# Side-chain changes in a nanobody against a Pseudonocardia Asp23 family protein

The target is an Asp23 family protein from Pseudonocardia, or possibly one domain of it.

Target sequence: MNDIDVTDMNDTDIPVPPESGSCADTTHQAAAAVAAAVRACPLVAGLHPGDRDHTRTDHPDRDPVLGVRLDAGTVVVGVVGYHPTRVEDLARAVRRAVRGLHPDADVTVCVEDMLPTGPEPQ

Starting nanobody, numbered sequentially rather than by an antibody scheme: QVQLQESGGGLVQAGGSLRLSCAASGRTSSIDITGWFRQAPGKEREFVAAIVAANGVTNYADSVKGRFTISRDNAKNTVYLQMNSLKPEDTAVYYCAAVDPYGNIARAQYWGQGTQVTVSS

Co-folded model of the target and the binder:
């Protein structure tokens, strides 16, 4: 099939102002959307990039989205929950939130920590 | 800083519908996620639904999924909860809640005063 190489822009190209939706912008926006959906889950205490700091989506000009990585066909989400929530219930809630955006995505949820249940929010 | 005002509550017969509104005022550009919680007498407050301002993504409690719809009118800084097929079990005070960026809806920073919904048999 065709040999159209769309990745050969990095070293020698004269910078062009980015059009909306550049590859890095699109990926970062998609990761940010996933992070927000996860933050909208009541069982989630926070997003977490993992012990090795690998669950994240970087961007050259913007802050990284911690706790979300977009691999081909897979969304990896690192989260923190609250005791006494069951890990299974937390993971299920997060998968459902991600599939609201990407119904066909394969979703991996890494439960990185569980915080004590504290007093209700002020 | 941010004030939330609920409206639209009332008395309705089972099977009926209501639409709640949550109007935000103040520094509304800092609101990232808005949601609804409810509390029946003698019960803990429970999550109902949430919507992300930037992209409209929603989350629903299992008990209301398919019956309730959360939506947002960005021009009016107002979030709605359309409640259909109401059951007596939906009777509660409904609270609007919102968070700043990087906050989590589980520990919302801003709350309204609540609006009563009563569903009779």
């Amino acid at each position: 099939m065709n040999d159209i190489d769309v990745t050969d822009m990095n070293d020698t190209d004269i910078p062009v102002p980015p059009e909306s939706g550049s590859c890095a912008d699109t990926t970062h926006q998609a990761a940010a959307a996933v992070a927000a959906a996860v933050r909208a889950c009541p069982l989630v205490a926070g997003l977490h990039p993992g012990d090795r700091d690998h669950t994240r989506t970087d961007h050259p000009d913007r802050d990284p989205v911690l706790g979300v990585r977009l691999d081909a066909g897979t969304v990896v989400v690192g989260v923190v929950g609250y005791h006494p929530t069951r890990v299974e219930d937390l993971a299920r809630a997060v998968r459902r939130a991600v599939r609201g955006l990407h119904p066909d995505a394969d979703v991996t949820v890494c439960v990185e920590d569980m915080l004590p249940t504290g007093p209700e929010p002020q | 800083q941010v004030q939330l005002q609920e409206s639209g509550g009332g008395l309705v017969q089972a099977g009926g519908s209501l639409r709640l509104s949550c109007a935000a005022s103040g520094r509304t550009s800092s609101i990232d996620i808005t949601g609804w919680f409810r509390q029946a007498p003698g019960k803990e407050r429970e999550f109902v639904a949430a919507i992300v301002a930037a992209n409209g993504v929603t989350n629903y409690a299992d008990s209301v999924k398919g019956r309730f719809t959360i939506s947002r009118d960005n021009a009016k800084n107002t979030v709605y909860l359309q409640m259909n097929s109401l059951k007596p079990e939906d009777t509660a005070v409904y609270y609007c809640a919102a968070v700043d960026p990087y906050g989590n809806i589980a520990r919302a920073q801003y709350w309204g005063q609540g609006t009563q919904v009563t569903v009779s048999s």

All structures and binding outcomes here are computed predictions, not measurements.

## A50W and N104F

The binder's A50, in CDR2, grazes target A40, while N104, in CDR3, lies against target A45 and hydrogen-bonds to its backbone. With A50W and N104F, the predicted interaction is greatly weakened. No reliable pose emerges; either aromatic ring may crowd the interface.

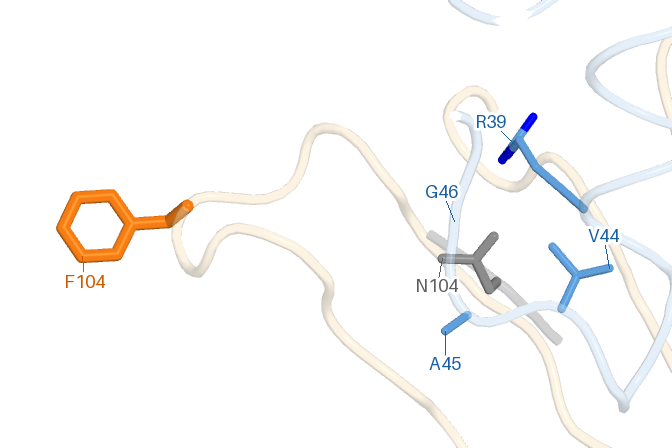
N104F overlaid on the earlier pose near target R39, V44, A45 and G46, with the old side chain gray, the new orange and the target blue. Each close-up shows one of several predicted models, with close polar atoms joined by dashes; the discussion ignores those that don't recur across predictions.

## I33R and I105F

The binder's I33, in CDR1, rests on target R39 and A40. Its I105, in CDR3, contacts target A40 and C41 and shares a backbone hydrogen bond with R39. The binder bearing I33R and I105F is predicted to stick far worse than the working design. Its placement is uncertain, and charge repulsion from target R39 or the ring's bulk could be responsible.

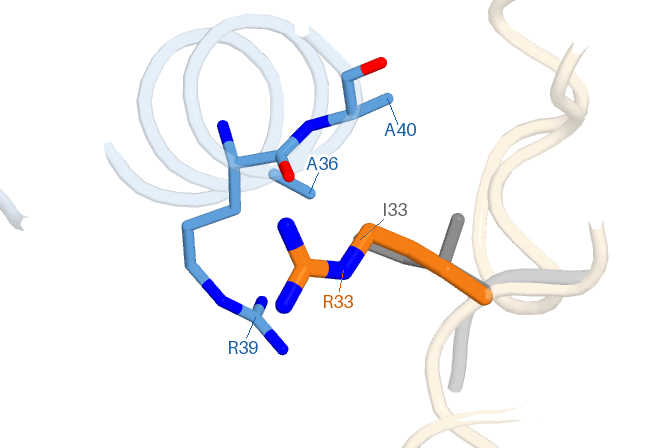
I33R overlaid on the earlier pose, beside target A36, R39 and A40.

## V57I and I105A

The binder's V57, in CDR2, touches target A37 and L101, and I105 covers A40 and C41. The V57I and I105A variant shows sharply reduced predicted binding. It has no convincing pose. Alanine probably removes useful packing, though V57I may contribute too.

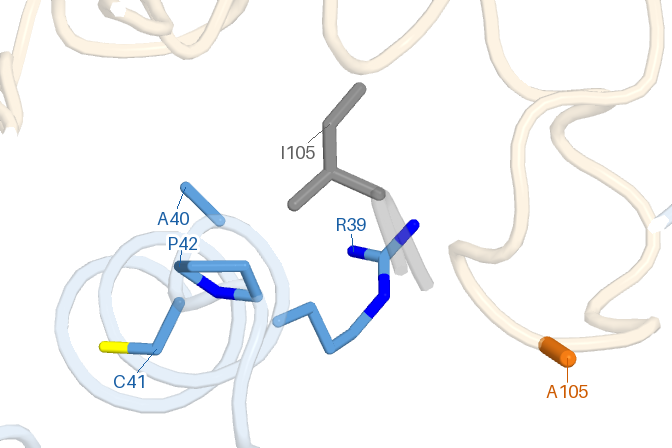
I105A overlaid on the earlier pose, with target R39, A40, C41 and P42.

## N59Y

The binder's N59, in CDR2, hydrogen-bonds to the backbone of target A40. N59Y gives a much worse predicted binder. The model cannot place it confidently, perhaps because tyrosine is too long to reproduce the amide's bond.

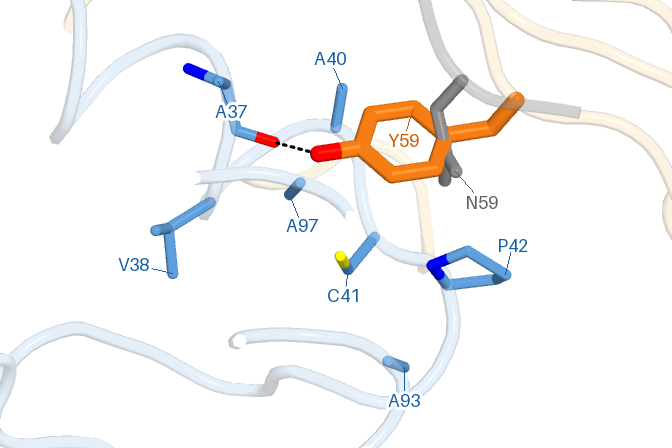
N59Y among target A37, A40, C41 and P42.

## N59L

Leucine replaces the same binder asparagine, offering similar size but no polar group for target A40. N59L appears detrimental to predicted binding. It packs against target A40 and C41; elsewhere, binder R107 gains a hydrogen bond to target Y82 and binder V57 leaves A37. Together with N59Y, this suggests that nonpolar contact cannot replace the hydrogen bond.

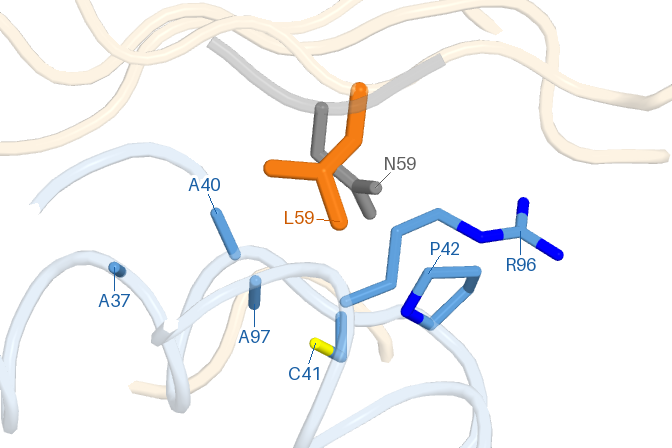
N59L near target A37, A40, C41 and P42.

## I105Q

This change puts a polar amide where the binder's I105 meets target A40 and C41. In the I105Q variant, the modelled interaction is severely weakened. No dependable pose remains. Glutamine could still make the backbone bond to target R39, so the likely loss is isoleucine's nonpolar fit.

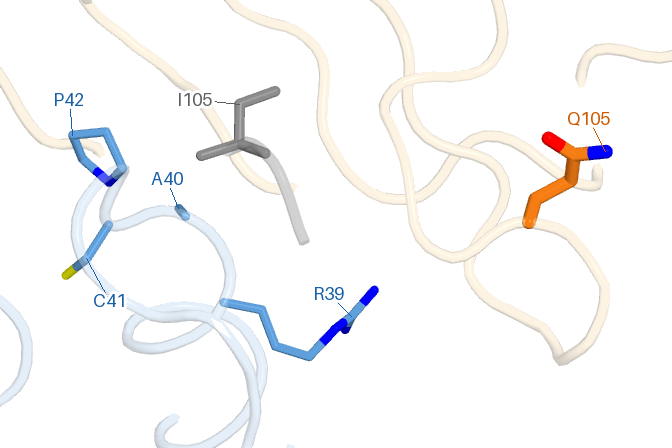
I105Q overlaid on the earlier pose, against target R39, A40, C41 and P42.

## D32R and G103L

The binder's D32, in CDR1, forms a salt bridge with target R39, which also hydrogen-bonds to the backbone of G103 in CDR3. With D32R and G103L, the binder is expected to stick much less well than the working design. Its pose is unresolved. Charge reversal could repel R39, and leucine could distort the loop.

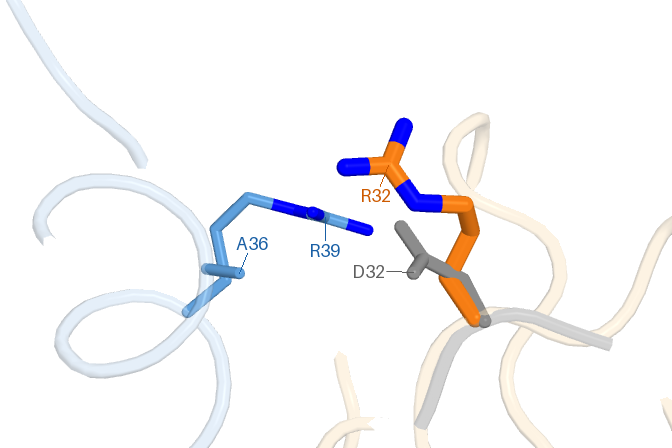
D32R overlaid on the earlier pose, near target A36 and R39.

## I33L

The binder's I33, lying on target R39 and A40, becomes its isomer leucine. The I33L variant shows reduced predicted binding. Leucine touches the same residues, so the contacts do not explain the decline; the position of the branch may matter.

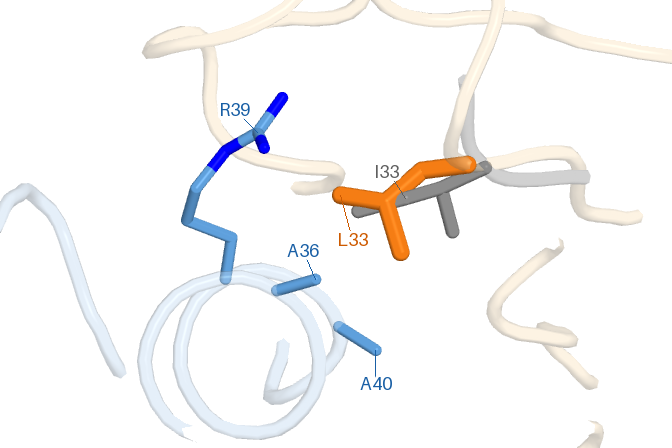
I33L beside target A36, R39 and A40.

## G103W and A106L

In the binder's CDR3, G103 bonds through its backbone to target R39, and A106 sits against target P42. G103W with A106L yields a far poorer predicted binder. No trustworthy complex is found. Either change could disturb how the loop lies on the target.

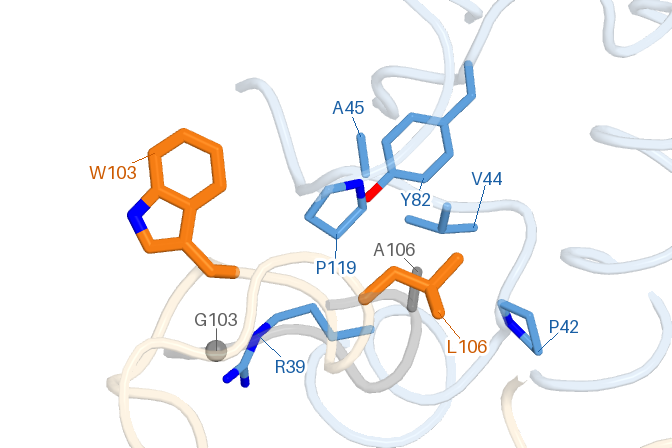
A106L and G103W with target R39, P42, V44, A45 and Y82.

## N104D and R107K

The binder's N104 bonds to the backbone of target A45, and R107, also in CDR3, leans on target Y82 and P121. N104D with R107K appears highly detrimental in the prediction. The pose becomes uncertain. Aspartate lacks asparagine's hydrogen-bond donor, but its effect cannot be separated from lysine's.

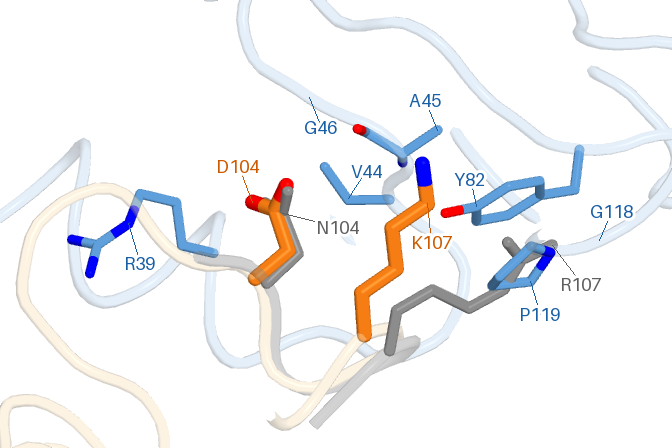
R107K and N104D near target R39, V44, A45 and Y82.

## A106V

The binder's A106 presents a methyl group to target P42. In the A106V variant, the computed interaction is much weaker. No credible pose is obtained, possibly because branching so close to the backbone crowds the proline or strains the loop.

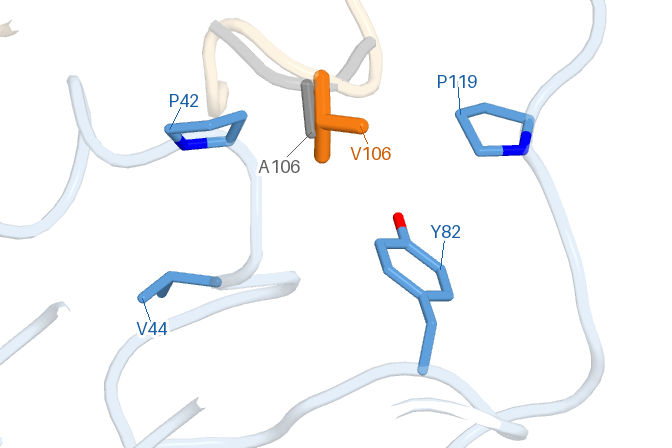
A106V near target P42, V44, Y82 and P119.

## I33Y and I105W

The binder's I33 and I105 both contact target A40, in a helix. The binder bearing I33Y and I105W is predicted to stick far worse than the working design. It cannot be positioned reliably, and either ring may be too large for this surface.

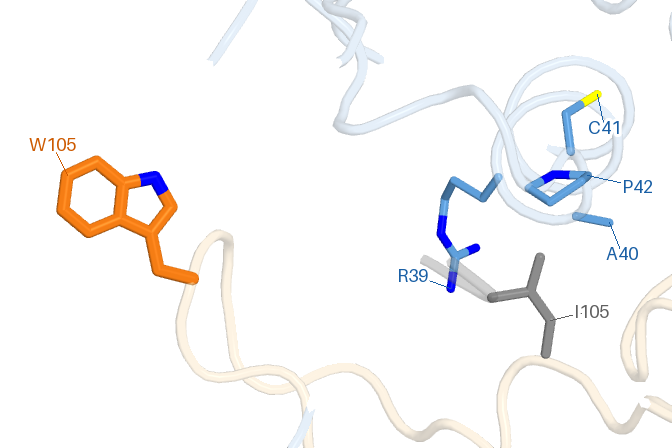
I105W overlaid on the earlier pose, with target R39, A40, C41 and P42.

## N55Q and N104T

The binder's N55, in CDR2, only brushes target A33, while N104 contacts and bonds to target A45. The N55Q and N104T variant shows greatly improved predicted binding and becomes the working design. Q55 now packs against target A33, plausibly through its extra reach. T104 rests on target R39 and hydrogen-bonds to the backbone of V44. In the binder's framework, R45 gains packing with target E120, and W111 with P121. Neither change is tested alone, so neither can take the credit.

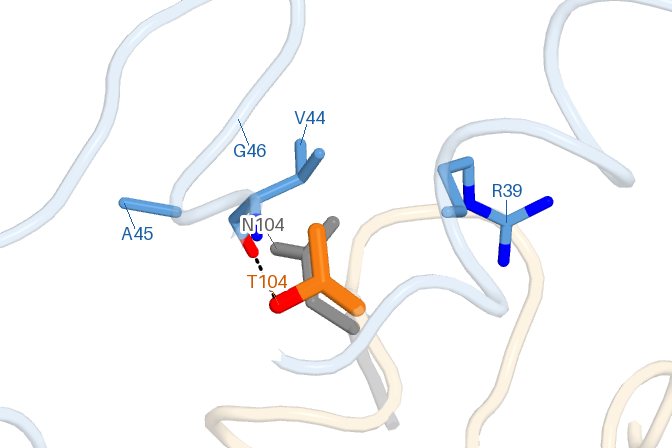
N104T near target R39, V44, A45 and G46.

## R107D

In the working design, binder R107 lies against target Y82 and hydrogen-bonds to it. R107D makes a better predicted binder and is carried forward. Aspartate scarcely reaches Y82, and binder R45 loses its packing with target E120. These contacts do not explain the gain, although they suggest that arginine's hold on Y82 is dispensable.

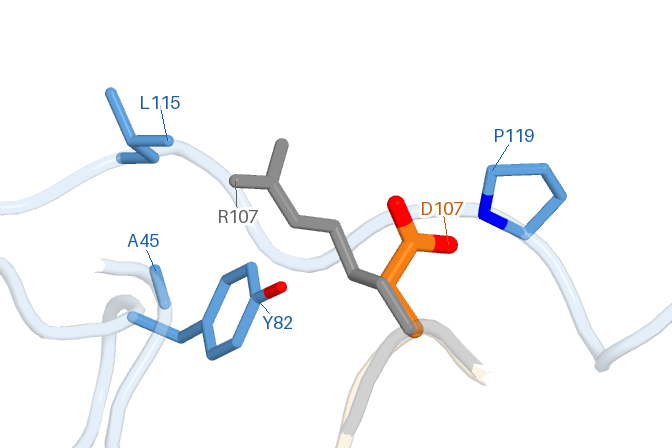
R107D with target A45, Y82, L115 and P119.

## I33F

The binder's I33 now spans target A36, R39 and A40. I33F appears strongly detrimental to modelled binding. Phenylalanine keeps A36 and R39 but loses A40. Binder I105 also leaves target C41 and A106 leaves Y82, although V57 gains A37. The ring seems to shift the binder, and, as with I33L, being hydrophobic is apparently not enough.

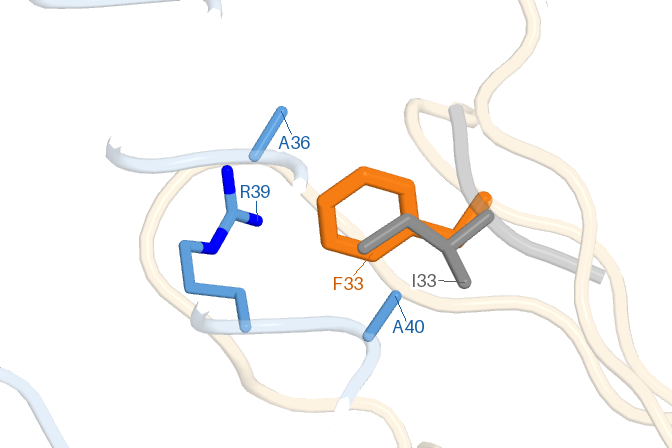
I33F beside target A36, R39 and A40.

## Y102S and G103P

In CDR3, binder Y102 makes slight contact with target R39, and G103 bonds to it through the backbone. With Y102S and G103P, the predicted interaction is greatly weakened. No well-defined pose survives. Proline may restrict a loop that needs glycine's freedom, though the serine could also matter.

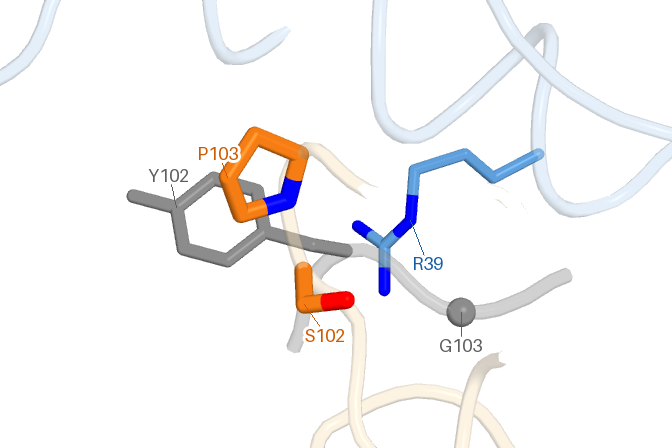
Y102S and G103P overlaid on the earlier pose, next to target R39.

## D32W

Tryptophan replaces the binder's D32, the acidic partner of target R39. The binder bearing D32W is expected to stick far worse than the working design. Its placement is unreliable, probably because a large neutral ring cannot supply the salt bridge.

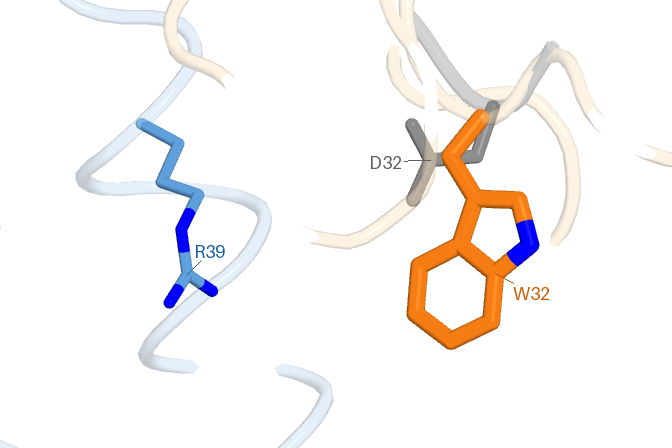
D32W next to target R39.

## D32E and A106M

The binder's D32 pairs with target R39, and A106 now touches target P42 and Y82. The D32E and A106M variant shows essentially unchanged predicted binding, and the working design is retained. Glutamate keeps the salt bridge, and methionine keeps both contacts, perhaps because it is flexible and unbranched. Elsewhere, binder D62 loses its salt bridge to target R96, D100 its backbone bond to R39, and I105 its contact with C41, so gains and losses may offset each other.

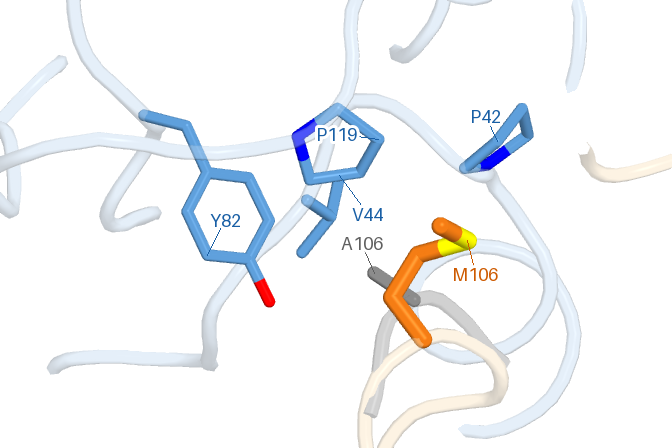
A106M near target P42, V44, Y82 and P119.

## The resulting design

The best design carries N55Q, N104T and R107D. It is predicted to bind far better than the starting nanobody, with a confidently modelled interface.

Final sequence: QVQLQESGGGLVQAGGSLRLSCAASGRTSSIDITGWFRQAPGKEREFVAAIVAAQGVTNYADSVKGRFTISRDNAKNTVYLQMNSLKPEDTAVYYCAAVDPYGTIADAQYWGQGTQVTVSS

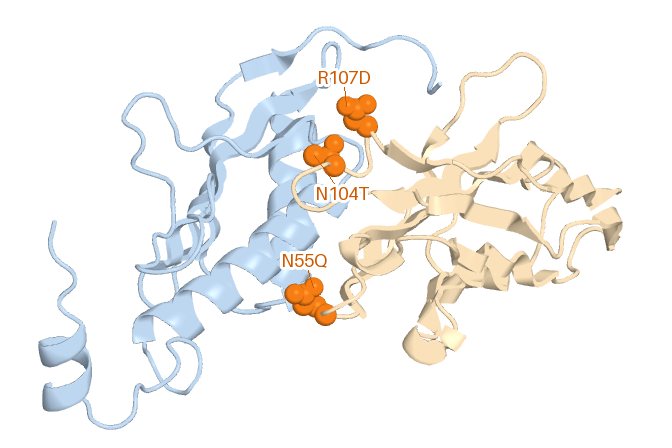
The final complex, with the target pale blue, the binder pale orange and side chains that differ from the start as orange spheres.

## What the target wants from a binder

The predictions favor a binder organized around target R39, A40, C41 and P42. R39 takes a salt bridge from an acid at binder position 32, and hydrogen bonds from the backbone of binder D100, G103 and I105. Isoleucine is preferred at binder positions 33 and 105 for nonpolar packing around target A40, and asparagine at 59 for bonding to its backbone. Target P42 accepts alanine at binder position 106, or methionine when tested alongside D32E.

At the margins, the predictions favor binder Q55 and T104 as a pair, against target A33 and R39, and aspartate over arginine at 107. Binder V52 and V57 cover target A36 and L101, while D62 pairs with R96.

The changes to avoid are loss of the acid at binder position 32, leucine or phenylalanine at 33, loss of the amide at 59, glutamine at 105 and valine at 106. Glycine is the safer choice at 103, although its replacements are tested only in pairs. Every variant that introduces an aromatic ring is predicted to bind much worse, which suggests that this surface rewards close fit over added bulk.